Interviewer: The starting design is an 85-residue minibinder against a Bacillales transglycosylase.

Target sequence: MTQPLTAICDQCGKITDVVFKQRHHPNKVQETFFKCEHCHYHYTSFVTDSKVRKMQRNKDKLPVYEVDKRMELQTQINNRMGTLKYNLIQFGRADL

Starting design: SKRRFEIPVGNITIIIEVDESSSERVIRIYIRAKSKSVSDRELKRAREDLLNGNGYLGALLHRIIDELMSEGVDEVRNSIERELQ

Backbone model:
């Protein structure tokens, strides 16, 4: 059985389909978000910038046997995405 | 154009459709249970990880979404397969 990804909106309490879209922000920041289809509340899911995207490419260039290096780079990627997301939500801009 | 990925993770398959037929990229996610024995907890965890960008599924989804900005679908699929090993 195949079902769409759905979520309960914390703002209006209704069930919404989750349809991701991307928004460009200054300094090459990319936001992936969805809106509740009922109340239109904006939910930010992922935020990346050029450095995050470069770190992803660098991880891909590592041989698969470099497990520790790949894991360390993934941690750096996750940490930076978390900081970008926090800054975008709290201050309206990710590039602080 | 529409592009589609199917990613088997344990007892579920995550389906990601990327629709670029309009001026806006729209990404739809679907979840398919491989059998009726898939637990509600497993499905709930997968939904939460996909929605919040957490865990293995969150990182994978983020990777797919952002890599489509600069790379083709085949490169993203190869990267997913390496991560699943």
């Amino acid at each position: 059985m195949t079902q769409p990804l759905t979520a309960i909106c914390d703002q209006c309490g209704k069930i919404t389909d989750v349809v991701f879209k991307q928004r460009h922000h200054p300094n090459k920041v990319q936001e992936t978000f969805f809106k509740c289809e009922h109340c239109h509340y904006h939910y930010t899911s992922f935020v990346t910038d050029s450095k995050v995207r470069k770190m992803q490419r660098n991880k891909d260039k590592l041989p698969v046997y470099e497990v520790d290096k790949r894991m360390e780079l993934q941690t750096q990627i996750n940490n930076r995405m978390g900081t970008l997301k926090y800054n975008l939500i709290q201050f309206g801009r990710a590039d602080l | 154009s529409k592009r589609r990925f199917e990613i088997p993770v344990g007892n579920i398959t995550i389906i990601i459709e990327v629709d670029e037929s309009s001026s806006e990229r729209v990404i739809r996610i679907y979840i398919r249970a491989k059998s009726k024995s898939v637990s509600d907890r497993e499905l709930k965890r997968a939904r939460e990880d996909l929605l919040n960008g957490n865990g293995y599924l969150g990182a994978l989804l983020h990777r797919i979404i952002d890599e489509l900005m600069s790379e083709g679908v085949d490169e993203v699929r190869n990267s997913i397969e390496r991560e699943l090993q």

How does it sit?

Designer: Its third strand pairs with the target's backbone at the N-terminus and Phe20. Its first helix covers target Leu5, its second lies over target Phe46, and its third forms salt bridges with target Lys59 and Arg70. All structures and binding outcomes here are computational estimates, not measurements.

Interviewer: The first trial gives the binder isoleucine in place of Leu51 and glutamine in place of Met69. What happens?

Designer: Leu51 rests against target Leu5, Ala7, Val18 and Phe34, while Met69 grazes target Gln30. Computed binding goes up, and this becomes the parent sequence, on which later trials build. Ile51 keeps most of that packing, and Gln69 hydrogen-bonds to target Gln22 and Gln30. An amide plausibly suits those polar neighbours, though either substitution could be responsible.

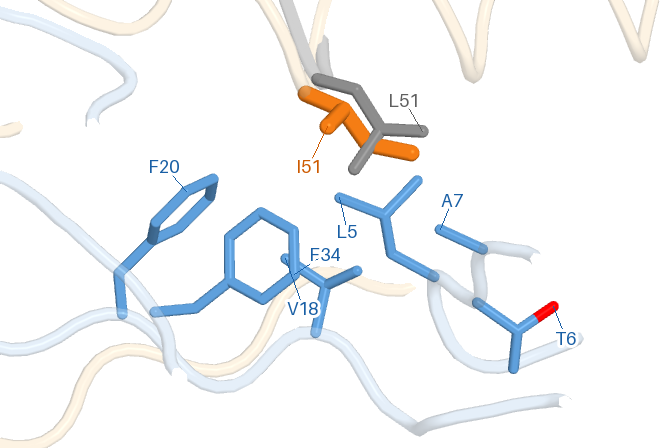
Isoleucine (orange) in place of Leu51 (gray), with target residues including Leu5, Val18 and Phe34 in blue. In every panel, a dashed line is a polar contact in that particular model; some don't hold up in repeat predictions, and the text doesn't count them.

Interviewer: What about threonine in place of Asn52 and histidine in place of Ala59?

Designer: Asn52's backbone bonds to target Lys85, and Ala59 skims target Gln74 and Asn78. Computed binding holds level, so neither is kept. Thr52 preserves the bond and His59 adds one to target Asn78, perhaps offset by Gln69 losing its bond to target Gln22.

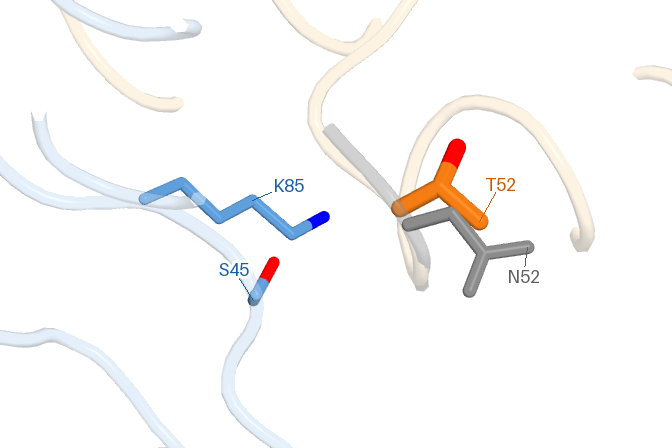
Threonine in place of Asn52, with target Ser45 and Lys85.

Interviewer: And aspartate in place of Glu24, isoleucine in place of Gly58 and aspartate in place of Glu67?

Designer: Glu24 forms a salt bridge with target Lys21, Gly58 scarcely meets target Phe46, and Glu67 lies near the like-charged target Asp60. Computed binding goes down sharply. The shorter Asp24 loses the bridge, Asp67 remains near that charge, and Ile58 presses on target Phe46. Gln69's hydrogen bonds also vanish, so added bulk may shift the helix, but the causes cannot be separated.

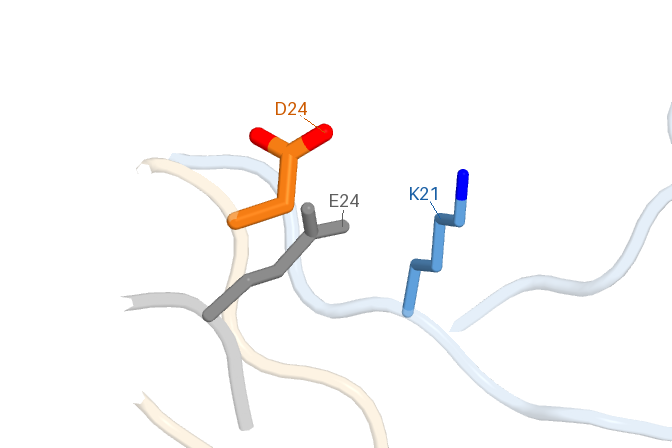
Aspartate in place of Glu24, with target Lys21.

Interviewer: Leucine in place of Arg25?

Designer: This loop arginine hydrogen-bonds to target Gln22. Computed binding hardly moves, and the parent sequence stands. Leucine lies against the same glutamine, suggesting the bond is dispensable.

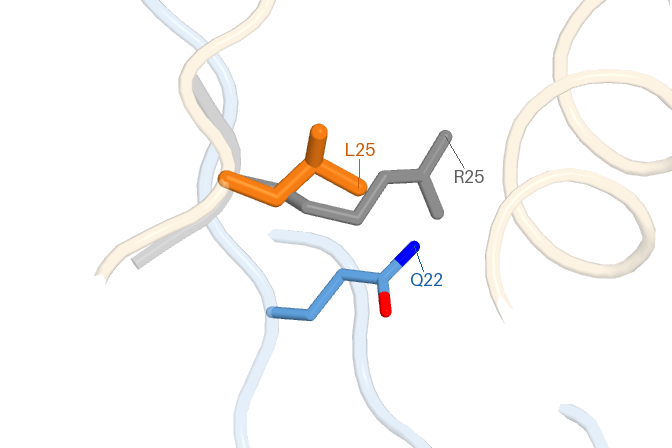
Leucine in place of Arg25, with target Gln22.

Interviewer: How does tryptophan in place of His62 fare?

Designer: His62, on the second helix, touches target Phe46 and Met81. Computed binding goes up, and tryptophan joins the parent sequence. It keeps both contacts and also reaches target Thr48, Val52, Gln56 and Ile77. The larger ring probably fills a mostly hydrophobic hollow that histidine leaves partly empty.

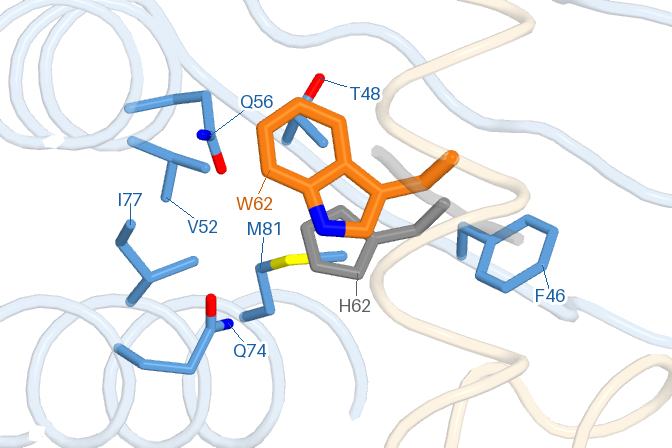
Tryptophan in place of His62, with target Phe46, Val52, Ile77 and Met81.

Interviewer: What follows from leucine in place of Glu24 and glutamate in place of Arg32?

Designer: Glu24 pairs with target Lys21, and Arg32 hydrogen-bonds to target Thr2. Computed binding goes down. Leu24 merely brushes target Gln22, while Glu32 touches target Thr2 without the bond. Either lost interaction could matter, as could backbone bonds lost at binder positions 51 and 52.

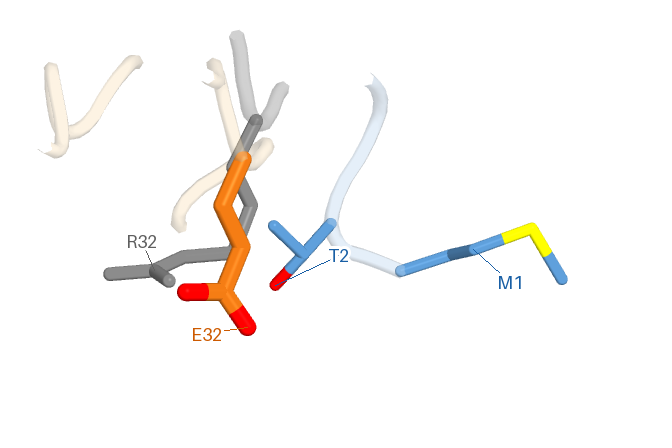
Glutamate in place of Arg32, with target Met1 and Thr2.

Interviewer: Asparagine in place of Ala59?

Designer: Ala59 only just reaches target Gln74. Computed binding is essentially unchanged, so alanine stays. Asparagine makes glancing contact with target Gln74 and Asn78, which suggests a peripheral position.

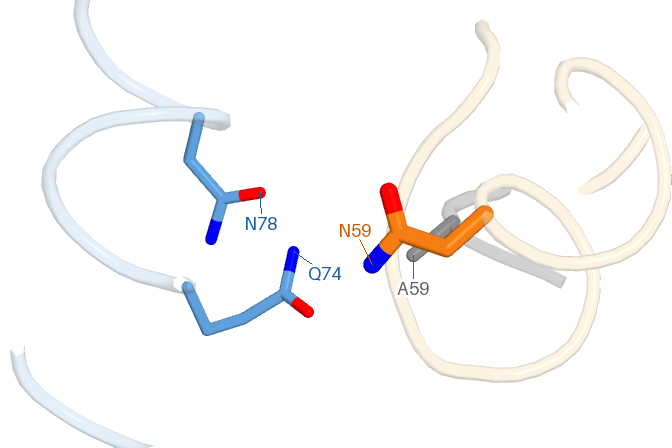
Asparagine in place of Ala59, with target Gln74 and Asn78.

Interviewer: And glutamate in place of Trp62?

Designer: Trp62 spans the patch around target Phe46, Val52 and Ile77. With glutamate, computed binding goes down. It hydrogen-bonds to target Gln56 but lets go of target Val52 and Ile77. That bond probably cannot repay the lost packing and the cost of placing a charge among nonpolar groups.

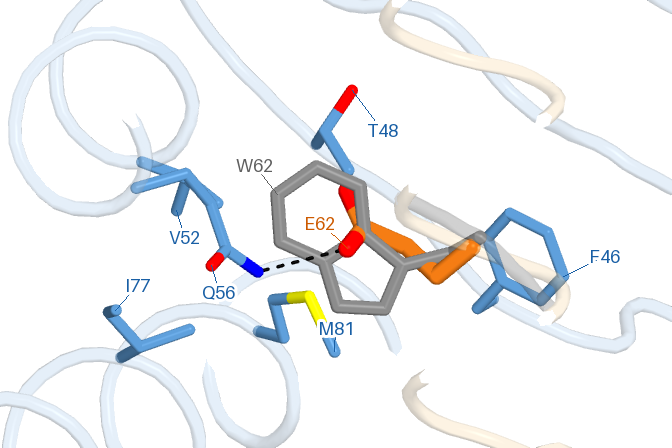
Glutamate in place of Trp62, with target Phe46, Val52, Gln56 and Ile77.

Interviewer: What about valine in place of Ile29 and aspartate in place of Asn52?

Designer: Ile29 pairs backbones with target Leu5 and touches target Phe20; Asn52's backbone bonds to target Lys85. Computed binding stays about level, and neither is adopted. Val29 keeps isoleucine's contacts. Asp52 loses its bond, possibly balanced by Gln69 regaining one to target Gln22.

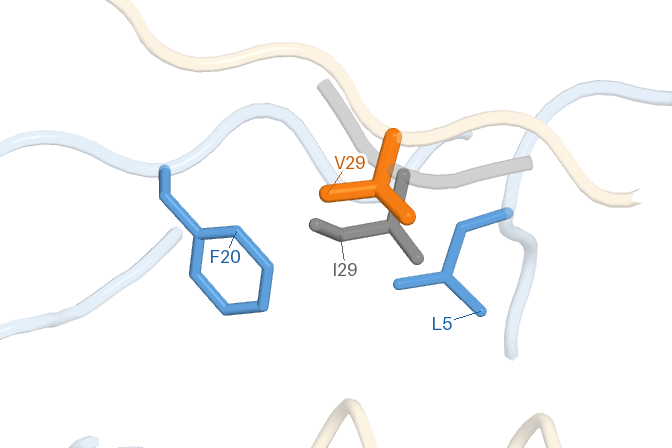
Valine in place of Ile29, with target Leu5 and Phe20.

Interviewer: Isoleucine in place of Gly53, with lysine in place of Arg63?

Designer: Gly53 sits in a loop, lightly meeting target Ser45 and Phe46. Arg63 leans on target Gln56 and forms a salt bridge with target Asp60. Computed binding goes down steeply. Lys63 keeps only the bridge, Ile53 contacts target Phe46, and Ile51 loses hold of target Phe34 and Ser45. A branched side chain may distort the loop, though lysine could share the blame.

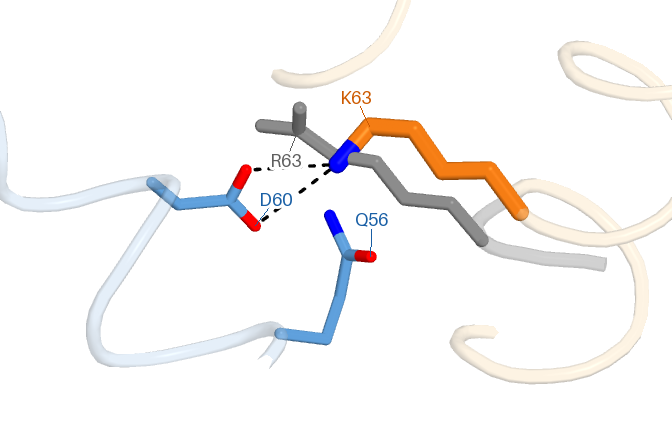
Lysine in place of Arg63, with target Gln56 and Asp60.

Interviewer: How about lysine in place of Leu43, asparagine in place of Ala59 and phenylalanine in place of Leu61?

Designer: Leu43 has no consistent target contact, Ala59 skims target Gln74, and Leu61 rests on target Phe46. Computed binding is much the same, leaving the parent sequence intact. Phe61 adds target Phe20, while Lys43 and Asn59 stay at the fringe. The extra contact brings no evident gain.

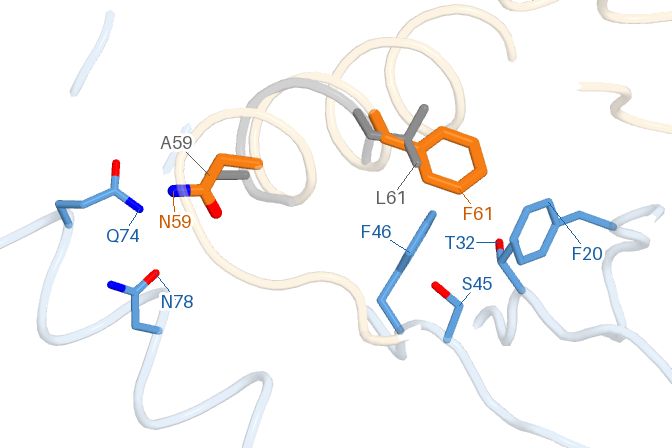
Phenylalanine in place of Leu61 and asparagine in place of Ala59, with target Phe20, Phe46, Gln74 and Asn78.

Interviewer: What does leucine in place of Arg25 do now that Trp62 is present?

Designer: Arg25 still bonds to target Gln22. Computed binding again holds steady, and arginine remains. Leucine's packing against that glutamine appears an even trade.

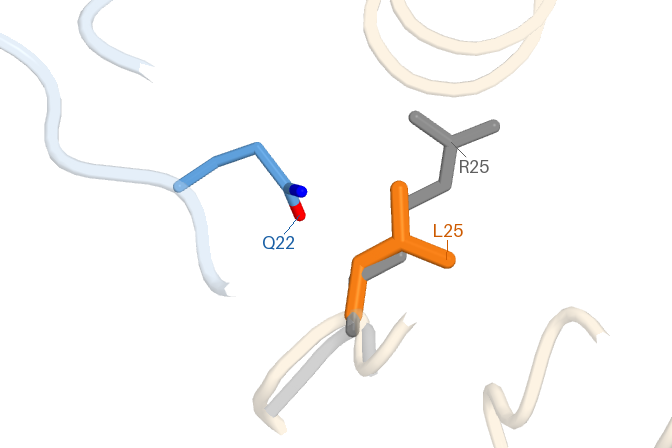
Leucine in place of Arg25, with target Gln22.

Interviewer: And phenylalanine in place of Leu61, alone?

Designer: Leu61 contacts target Phe46. There is little change in computed binding, so leucine stays. The ring reaches both target Phe20 and Phe46, but apparently either hydrophobic side chain serves.

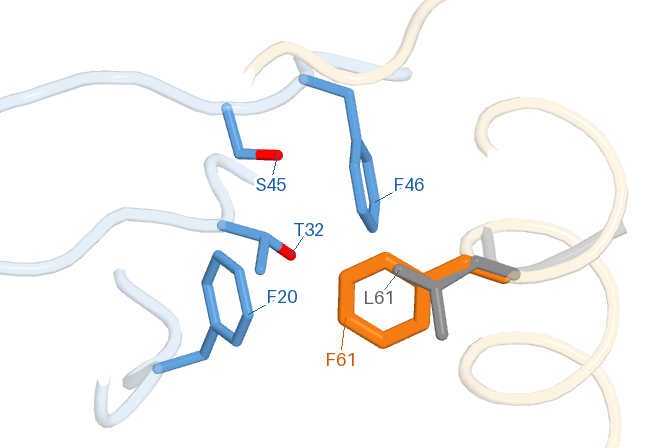
Phenylalanine in place of Leu61, with target Phe20 and Phe46.

Interviewer: What about threonine in place of Val26, leucine in place of Ile51 and histidine in place of Trp62?

Designer: Val26 lightly meets target Val19 through Lys21, Ile51 covers the patch around target Val18, and Trp62 covers that around target Phe46. Computed binding goes down. Thr26 settles against target Val19 and Lys21, Leu51 keeps isoleucine's contacts, and His62 retains only target Phe46 and Met81. The smaller ring is the likeliest cause, given the earlier trial of that exchange alone.

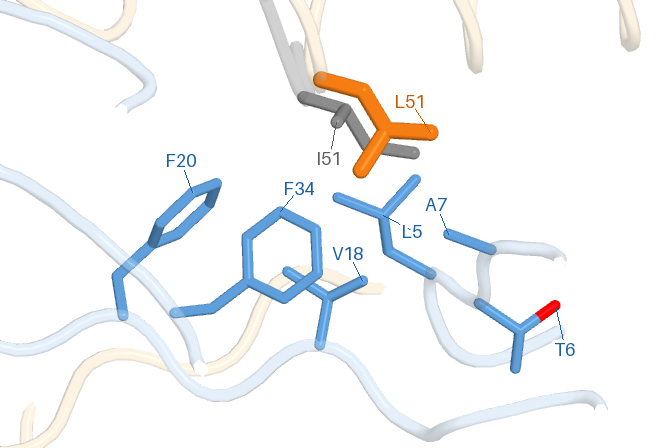
Leucine in place of Ile51, with target Leu5, Ala7, Val18 and Phe34.

Interviewer: Glycine in place of Ile29, asparagine in place of Ile31 and asparagine in place of Ile65?

Designer: Ile29 and Ile31 pair backbones with target Leu5 and Gln3, and Ile65 grazes target Gln22. Computed binding goes down a long way, and the binder's placement is too uncertain to assign contacts. Removing branched hydrophobic residues may destabilize the pairing strand or the fold itself.

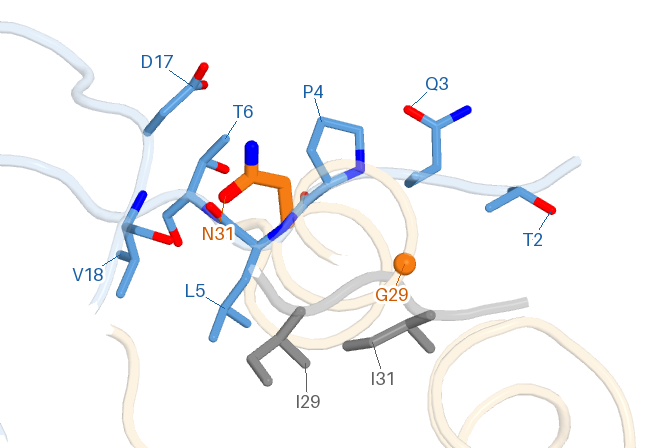
Glycine in place of Ile29 and asparagine in place of Ile31, overlaid on the parent sequence's pose, with target Gln3, Pro4 and Leu5.

Interviewer: And valine in place of Ile29, glutamine in place of Arg47 and phenylalanine in place of Leu61?

Designer: Ile29 touches target Leu5 and Phe20, Arg47 touches target Leu5, and Leu61 touches target Phe46. Computed binding goes up, and all three are kept. Val29 preserves its contacts, Gln47 adds a hydrogen bond to target Thr6's backbone, and Phe61 reaches target Phe20. Since the valine and phenylalanine appeared earlier without benefit, glutamine is a plausible contributor, but it is never tested alone and the combination may matter.

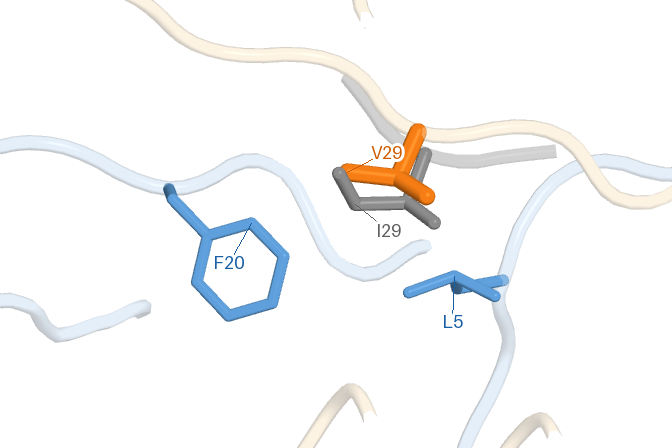
Valine in place of Ile29, with target Leu5 and Phe20.

Interviewer: Which design comes out best overall?

Designer: That one, with computed binding far above the start and a confidently predicted interface. It carries Val29, Gln47, Ile51, Phe61, Trp62 and Gln69.

Final design: SKRRFEIPVGNITIIIEVDESSSERVIRVYIRAKSKSVSDRELKRAQEDLINGNGYLGALFWRIIDELQSEGVDEVRNSIERELQ

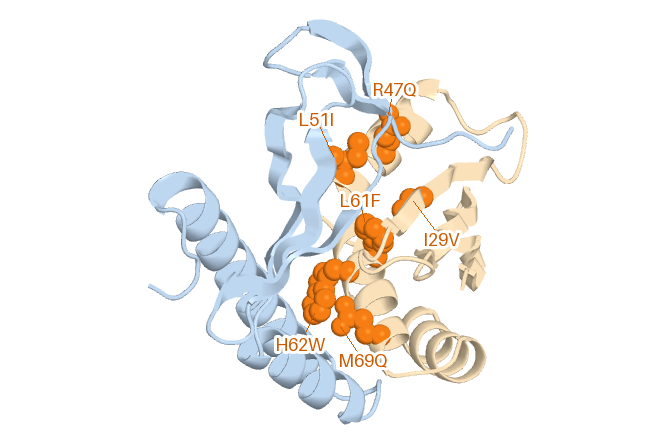
The final complex, with the target pale blue, the binder pale orange and side chains differing from the start as orange spheres.

Interviewer: So what does this target want from a binder?

Designer: The predictions favor a strand whose positions 27, 29 and 31 pair with the backbone of target Phe20, Leu5 and Gln3 and carry branched hydrophobic side chains. The clearest single preference is tryptophan at 62, against target Phe46, Val52, Ile77 and Met81. Nearby, they favor an aliphatic residue at 51 and accept leucine or phenylalanine at 61.

Around that core, the favored design offers polar partners: glutamines at 47 and 69, Glu24 for target Lys21, and Arg63 for target Asp60. Their support comes only from combined substitutions. Binder positions 25, 52 and 59 tolerate the alternatives tried.

The predictions argue against histidine or glutamate at 62 and, less specifically, against bulk at binder Gly53 or Gly58, losing the Glu24 salt bridge, or stripping the strand's hydrophobic residues. An added contact alone does not ensure that computed binding goes up.